Minibinder design against a DUF4276 family protein

The target was a DUF4276 family protein from Thermococcaceae.

Target sequence: MEVNVLLVEGQTDRIVFETLIEKIYGFRKEKVEIEGLGKTGLNLTYVTFRKDNTVIVVLINAQDKYRMKDVLRNVLSWANFHKVKLHRIGLLRDMDTNLDIIGWAKSSLRQFHPILKGTSLWINDTEIIPFGLGNVEIENPVIEKKRELELLLTLLAEKESTLSRFQRSLNQLKEDTGRRLKPKDIMHVLAIAKEYDGDSMSGLYRKLIEDILRINPKVIEEFLKETGLREFLDKITG

Starting binder sequence: MLEEKILKKFIEDEKIRKRIKKRVPYIAKNFGDDPNSERIAEIFLLELILAFAENDPELEKQIREEIKELRR

The two are predicted to dock like this:
């Protein structure tokens, strides 16, 4: 049985990637107590996913971007102490202004002496796979390009017809005010356009993905390939 | 049957108004300390809904009246 860890920055990241793992890769959420995990003074929240008896994915929400390093180190120390063999660890964080997520991961793990092979870091037999959210090109002059999860979701929304229908309104807002909208603000515009009445942005993000999967699943496949998420998720689920 | 139609439309108008009210503060942040920032955001979101309401003349009329009031 392969044990993989997916470490994410926050709740919206968790729900988006949980949705992808469940709906595209066919995993099921399971409530499993993992011995000692979260007992090392960090109060980690996690969920486990299983498809069959070959792979378990442990999704850990750091809850705060400033906790990512500490949570990562805690997971590695936990695995060493409990003699748990981790196969792969995926690190998902917003890029923001940092274009070198691999360098960030290498620096974060310096005390473990990671070996860089391609785009992965290796600590003994564990592959560490950093992934920077928001490293995409969006040719839309009324959207502020901020490298975060929501920029990826904006790209996804551009691949369906919904975004084009409000492009004129976005253009007019910029002409009237001189202001562009951030990707997170585009998500609130999408909430209106998709008639989403829920309180959580995580629910909207899940709805966006599920709607596209129902209507035109090729859009999701194209999105995953263009963003590099296909390769990343293939590794984390395998 | 007519009473049910009127009640259903009235409830749907409240949903739209609530939907907009929920999002206004997030859009308004983009306009800094402008005292009209929430009004600008609300007009923008109402105009966005007009783009989706092209096949509902009653809704379109109501939204245009709301925008007119906000611009007064």
């Amino acid at each position: 049985m392969e044990v993989n860890v997916l470490l994410v920055e926050g709740q919206t990241d968790r729900i988006v990637f949980e949705t992808l793992i469940e709906k595209i890769y066919g995993f099921r959420k399971e409530k499993v107590e993992i011995e000692g995990l979260g007992k090392t003074g960090l109060n980690l929240t996690y969920v486990t996913f299983r498809k069959d008896n070959t792979v378990i994915v442990v999704l850990i929400n750091a809850q705060d971007k400033y906790r990512m390093k500490d949570v990562l180190r805690n997971v590695l120390s936990w695995a060493n102490f409990h003699k748990v063999k981790l196969h792969r660890i995926g690190l998902l964080r917003d890029m923001d202004t940092n274009l070198d997520i691999i360098g960030w991961a290498k620096s974060s793990l310096r005390q473990f002496h990671p070996i860089l092979k391609g785009t992965s870091l290796w600590i003994n037999d564990t592959e560490i796979i950093p992934f920077g959210l928001g490293n995409v090109e969006i040719e839309n002059p009324v959207i502020e390009k901020k490298r975060e999860l929501e920029l990826l979701l904006t790209l996804l929304a551009e691949k369906e017809s919904t975004l084009s229908r409000f492009q004129r309104s976005l253009n007019q807002l910029k002409e009237d005010t001189g202001r562009r909208l951030k990707p997170k603000d585009i998500m609130h515009v999408l909430a209106i356009a998709k008639e989403y009445d829920g309180d959580s942005m995580s629910g909207l993000y899940r709805k966006l993905i599920e709607d596209i999967l129902r209507i035109n699943p090729k859009v999701i496949e194209e999105f995953l390939k263009e963003t590099g998420l296909r390769e990343f998720l293939d590794k984390i689920t395998g | 049957m007519l009473e049910e139609k009127i009640l259903k439309k009235f409830i749907e108008d409240e949903k739209i108004r609530k939907r907009i009210k929920k999002r206004v503060p997030y859009i308004a942040k983009n306009f800094g300390d402008d005292p009209n920032s929430e009004r600008i955001a609300e007009i923008f979101l109402l105009e966005l809904i007009l783009a989706f309401a092209e096949n509902d003349p009653e809704l379109e009329k109501q939204i245009r009246e709301e925008i007119k009031e906000l611009r007064r």

All structures and binding effects described here were predicted by computer, and none was measured in an experiment.

Trial 1 changed K to T at position 22, in the binder's second helix, and came out behind the starting design in the prediction. The lysine had reached a target loop, forming a salt bridge with D199 and hydrogen bonds to the backbone of D197 and G198. Threonine, short and uncharged, made no lasting contact, and binder R23 also lost its hydrogen bond to target G198. This acidic loop appeared to suit a long, positive side chain.

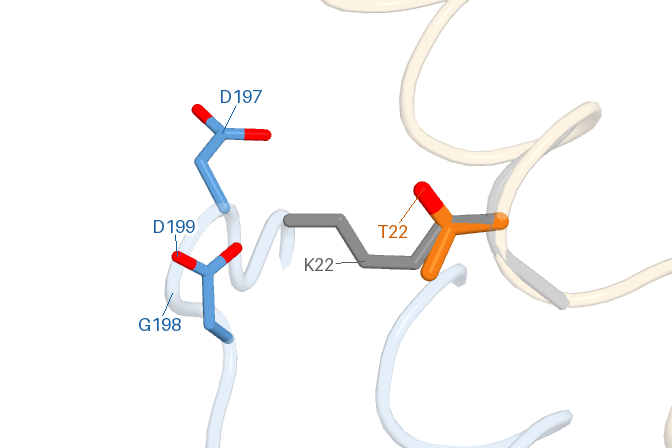
K to T at binder position 22 near target D197, G198 and D199, with the old side chain in gray, the new one in orange and target residues in blue. In every panel, a dashed line is a polar contact in that particular model; some don't hold up in repeat predictions, and the text doesn't count them.

In trial 2, R to M at position 23 was predicted to bind far more weakly. The arginine, also on helix 2, had lain against target H188, A191 and I192 while hydrogen bonding to H188 and the backbone of G198. Methionine offers a long nonpolar chain but cannot donate those bonds. The variant could not be placed reliably on the target, so its contacts were unknown.

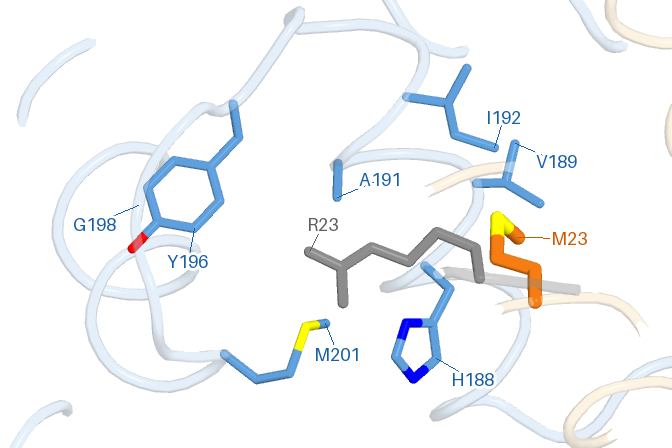
R to M at binder position 23, with target H188, A191, I192 and G198 among the residues shown.

Trial 3, L to W at position 45 in helix 3, came out about level in the prediction. The leucine had only grazed target I192, whereas tryptophan rested against it. Binder I27 traded target D185 for H188 and binder E47 gained contact with target S169, but binder F31 and F44 lost target T177 and S169, respectively. Gains and losses may have cancelled, and the starting design remained the running best.

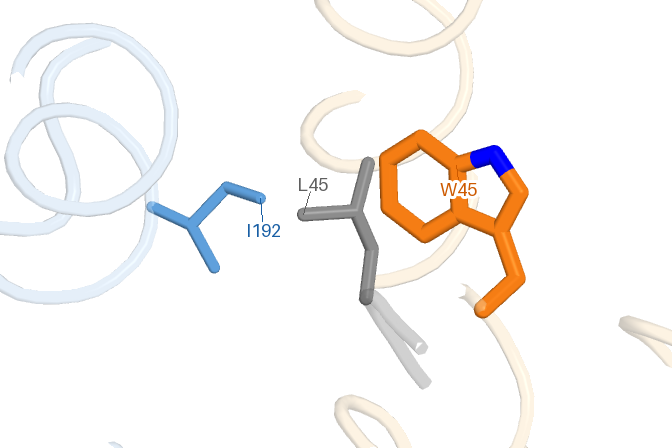
L to W at binder position 45, beside target I192.

With R to K at position 23, trial 4 fell far behind in the prediction. No trustworthy bound arrangement emerged. Lysine kept the positive charge, so charge alone seemed insufficient here. Arginine's longer reach and flat, branched tip were probably needed to engage target H188 and G198 together.

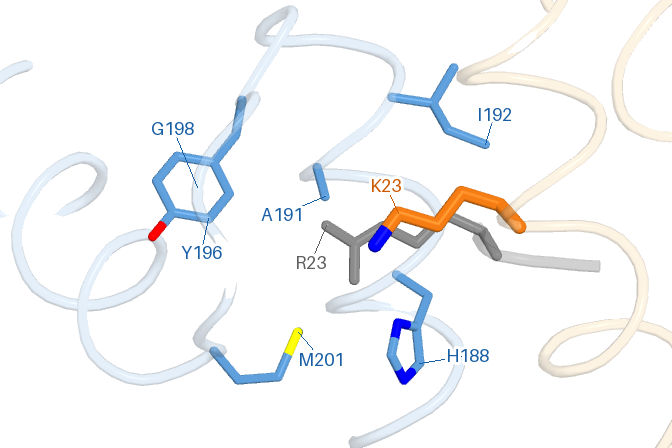
R to K at binder position 23, near target H188, A191, I192 and G198.

Trial 5 substituted R to E at position 19, in helix 2, and predicted binding was much weaker. The arginine had rested on target I192 and E195 and formed a salt bridge with D197. Glutamate would put a negative charge beside two acidic target residues. Repulsion was a plausible cause, although the modelled complex was too uncertain to show it.

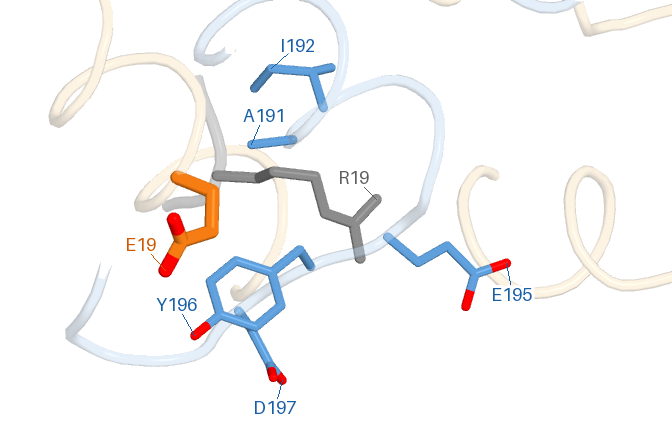
R to E at binder position 19, near target I192, E195 and D197.

The substitution in trial 6, L to K at position 48, also came out far behind in the prediction. From helix 3, the leucine had sat against a hydrophobic patch formed by target F166, V189 and I192. The lysine variant found no dependable placement, likely because burying a charge among nonpolar side chains is costly.

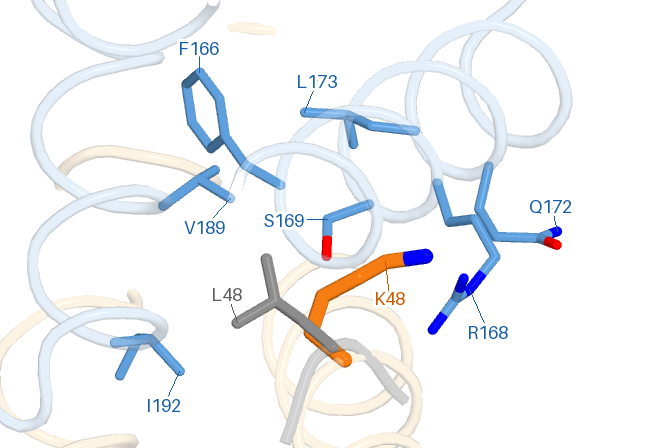
L to K at binder position 48, with target F166, V189 and I192 among the surrounding residues.

Trial 7 changed L to Y at position 45 and was predicted to bind more tightly, becoming the running best. The leucine's faint touch on target I192 was gone, and tyrosine had no persistent target contact. Elsewhere, binder I27 gained target H188, binder I40 gained target T177, and the backbone of binder E47 hydrogen bonded to target S169. Binder N30 lost target L181, and binder F44 and L48 lost target V189. The tyrosine may have acted indirectly, by shifting how the helices sat, but the contacts did not clearly explain the gain.

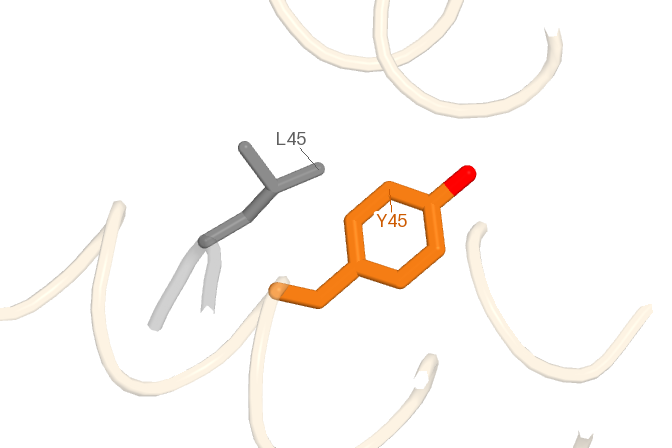
L to Y at binder position 45, with the old binder superimposed on the new pose and no target residue near enough to draw.

In trial 8, R to Q at position 23 landed far behind the new running best in the prediction. Glutamine kept the hydrogen bond to target H188 and the contacts with A191 and I192. It no longer lay against H188 or bonded to the backbone of G198, and binder R19 lost target I192. Together with methionine and lysine, this suggested that the site needed arginine's combination of length, shape and hydrogen bonding.

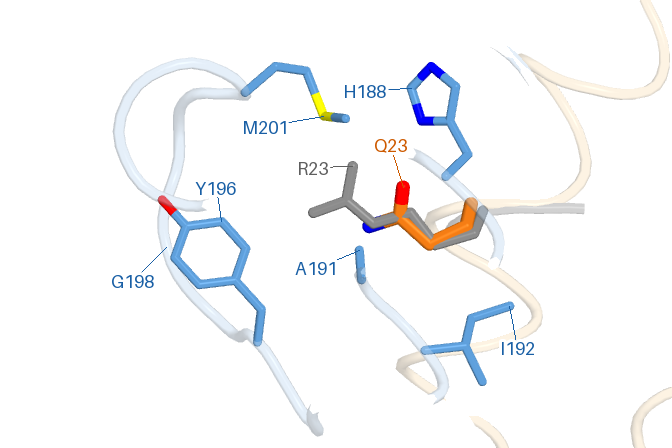
R to Q at binder position 23, near target H188, A191, I192 and G198.

Trial 9, R to I at position 19, came out ahead in the prediction and was carried forward alongside Y45. Isoleucine gave up the salt bridge with target D197 but fitted against I192, E195, Y196 and D197, while binder I16 gained contact with target E195. The salt bridge was thus dispensable in the model. A compact hydrophobic side chain seemed to suit this surface, and the earlier glutamate result probably reflected an unwelcome negative charge more than the loss of a positive one.

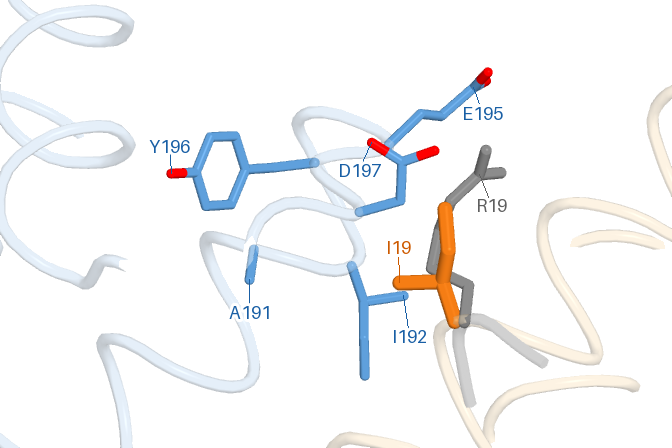
R to I at binder position 19, against target I192, E195, Y196 and D197.

For trial 10 the substitution was F to L at position 44, in helix 3, which was predicted to bind more weakly. Phenylalanine had spanned target S169, L170 and L173, but leucine reached only L173. Binder F31 replaced binder I27 against target L181, and binder R71 replaced binder I40 against target D176. The smaller side chain apparently covered too little of the target helix.

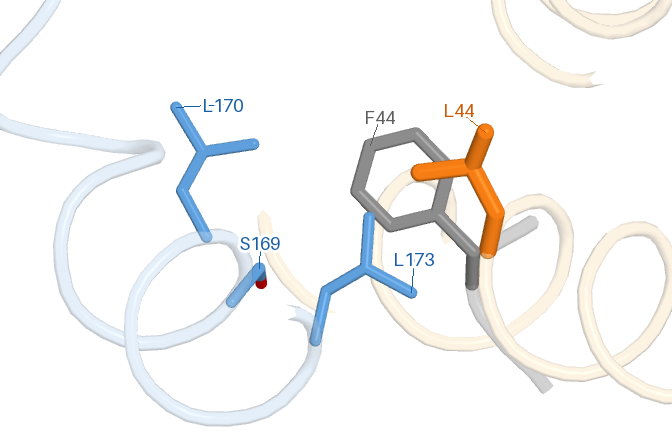
F to L at binder position 44, near target S169, L170 and L173.

Trial 11 changed E to W at position 47, one helical turn further along, and came out behind in the prediction. Tryptophan kept the glutamate's contact with target S169, including the backbone hydrogen bond, and spread onto R168 and Q172. Binder A51 gained a backbone hydrogen bond to target R165, and binder E60 a salt bridge with target R168. However, binder K22 lost its bond to target D197, and binder I40 left target D176. The contacts did not settle the cause, though a bulky ring may have suited this polar, positively charged stretch less well than an acid.

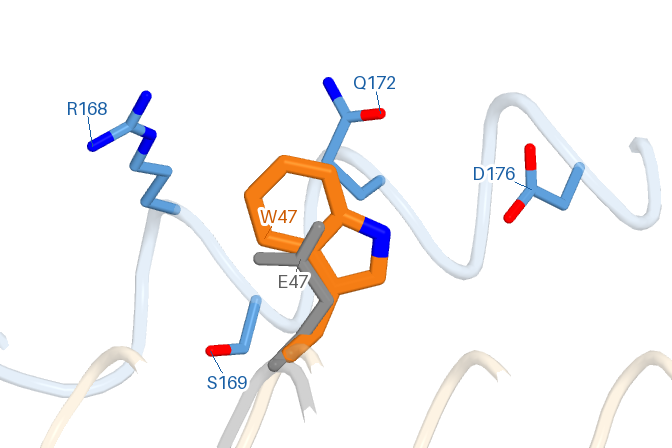
E to W at binder position 47, near target R168, S169, Q172 and D176.

In trial 12, I to L at position 16 left predicted binding essentially unchanged, and the running best kept its isoleucine. Both side chains rested on target E195 from helix 2, and binder A51 gained a backbone hydrogen bond to target R165. The two equally sized hydrophobic residues appeared interchangeable.

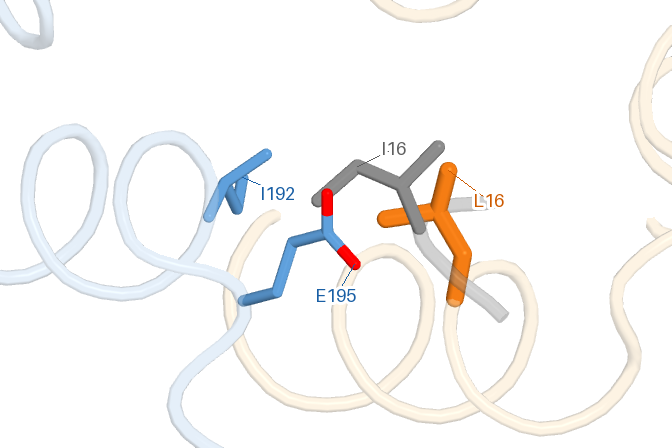
I to L at binder position 16, near target I192 and E195.

Trial 13, I to T at position 16, was predicted to bind much more weakly. Threonine did not hold the contact with target E195, and binder I27 lost target L181. The bond from binder A51 to target R165 appeared again without rescuing the design. Since leucine was tolerated, position 16 probably needed nonpolar bulk, perhaps also to support the binder's own fold.

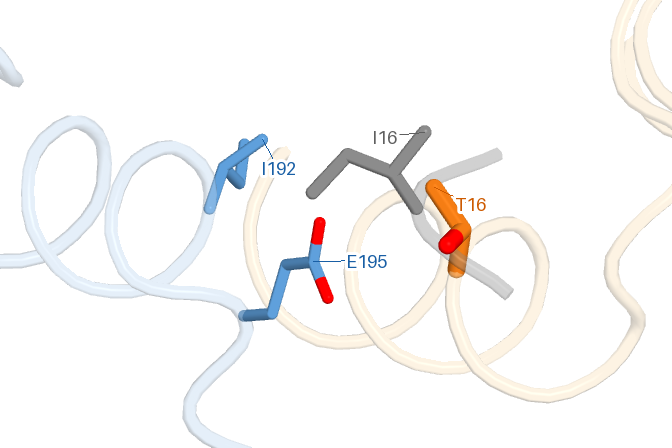
I to T at binder position 16, near target I192 and E195.

With A to V at position 51, in helix 3, trial 14 moved ahead in the prediction and became the running best. Valine touched the same target residues as alanine, R165 and F166, and its two extra methyl groups may have filled the space more snugly. That remained an inference, since the only contact changes were losses: binder K22's bond to target D197, binder F44's contact with target L170, and binder F52's with target R165.

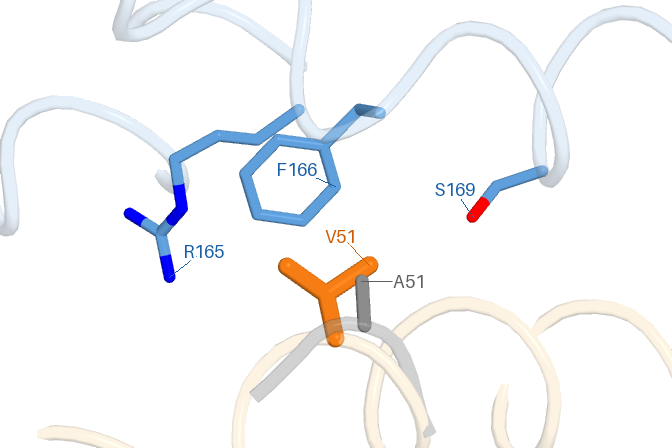
A to V at binder position 51, near target R165, F166 and S169.

Trial 15 substituted I to F at position 40, also in helix 3, and came out far behind in the prediction. Isoleucine had touched target D176 and T177, while phenylalanine kept only T177. Binder F44 regained target L170. The ring may have been too large for this spot, although the modest contact changes did not account for so large a drop.

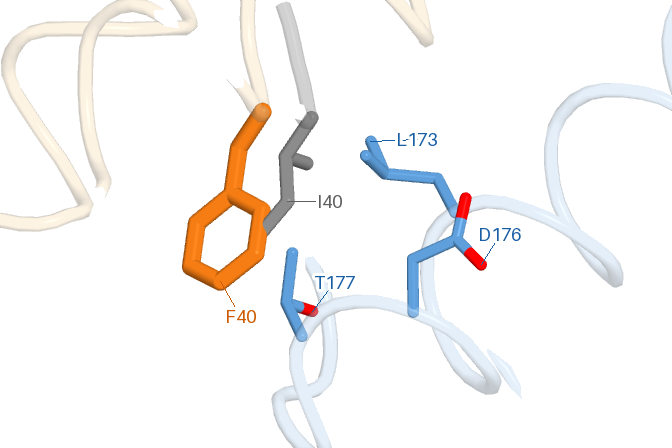
I to F at binder position 40, near target L173, D176 and T177.

The best design overall came from trial 14 and carried L to Y at position 45, R to I at position 19 and A to V at position 51. It was predicted to bind far more tightly than the starting design, with a confidently modelled interface.

Final binder sequence: MLEEKILKKFIEDEKIRKIIKKRVPYIAKNFGDDPNSERIAEIFYLELILVFAENDPELEKQIREEIKELRR

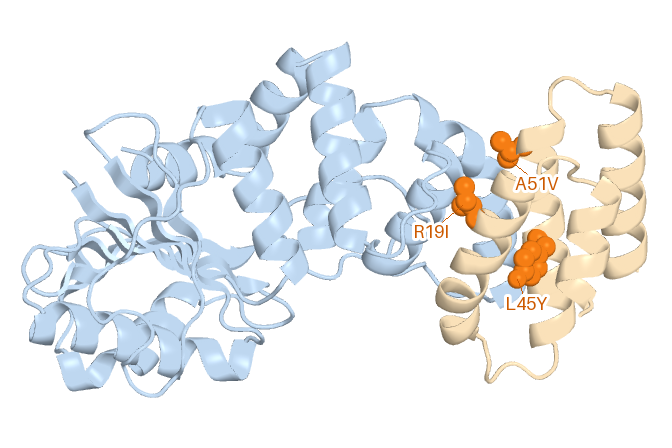
The final complex, with the target in pale blue, the binder in pale orange and side chains that differ from the start as orange spheres.

On binder helix 2, the predictions favored arginine at position 23, against target H188, A191, I192 and G198, and lysine at position 22, beside target D199. They also favored hydrophobic residues near target E195: isoleucine at position 19 and isoleucine or leucine at position 16. On helix 3, they favored isoleucine at position 40 by target D176 and T177, phenylalanine at 44 on target L173, glutamate at 47 by target S169, and leucine at 48 and valine at 51 on target F166. Tyrosine was preferred at position 45, apparently indirectly. The predictions argued against replacing binder R23, even with lysine, and against an acid at position 19, a buried charge at 48, threonine at 16 or 22, a smaller side chain at 44, and bulky rings at 40 or 47.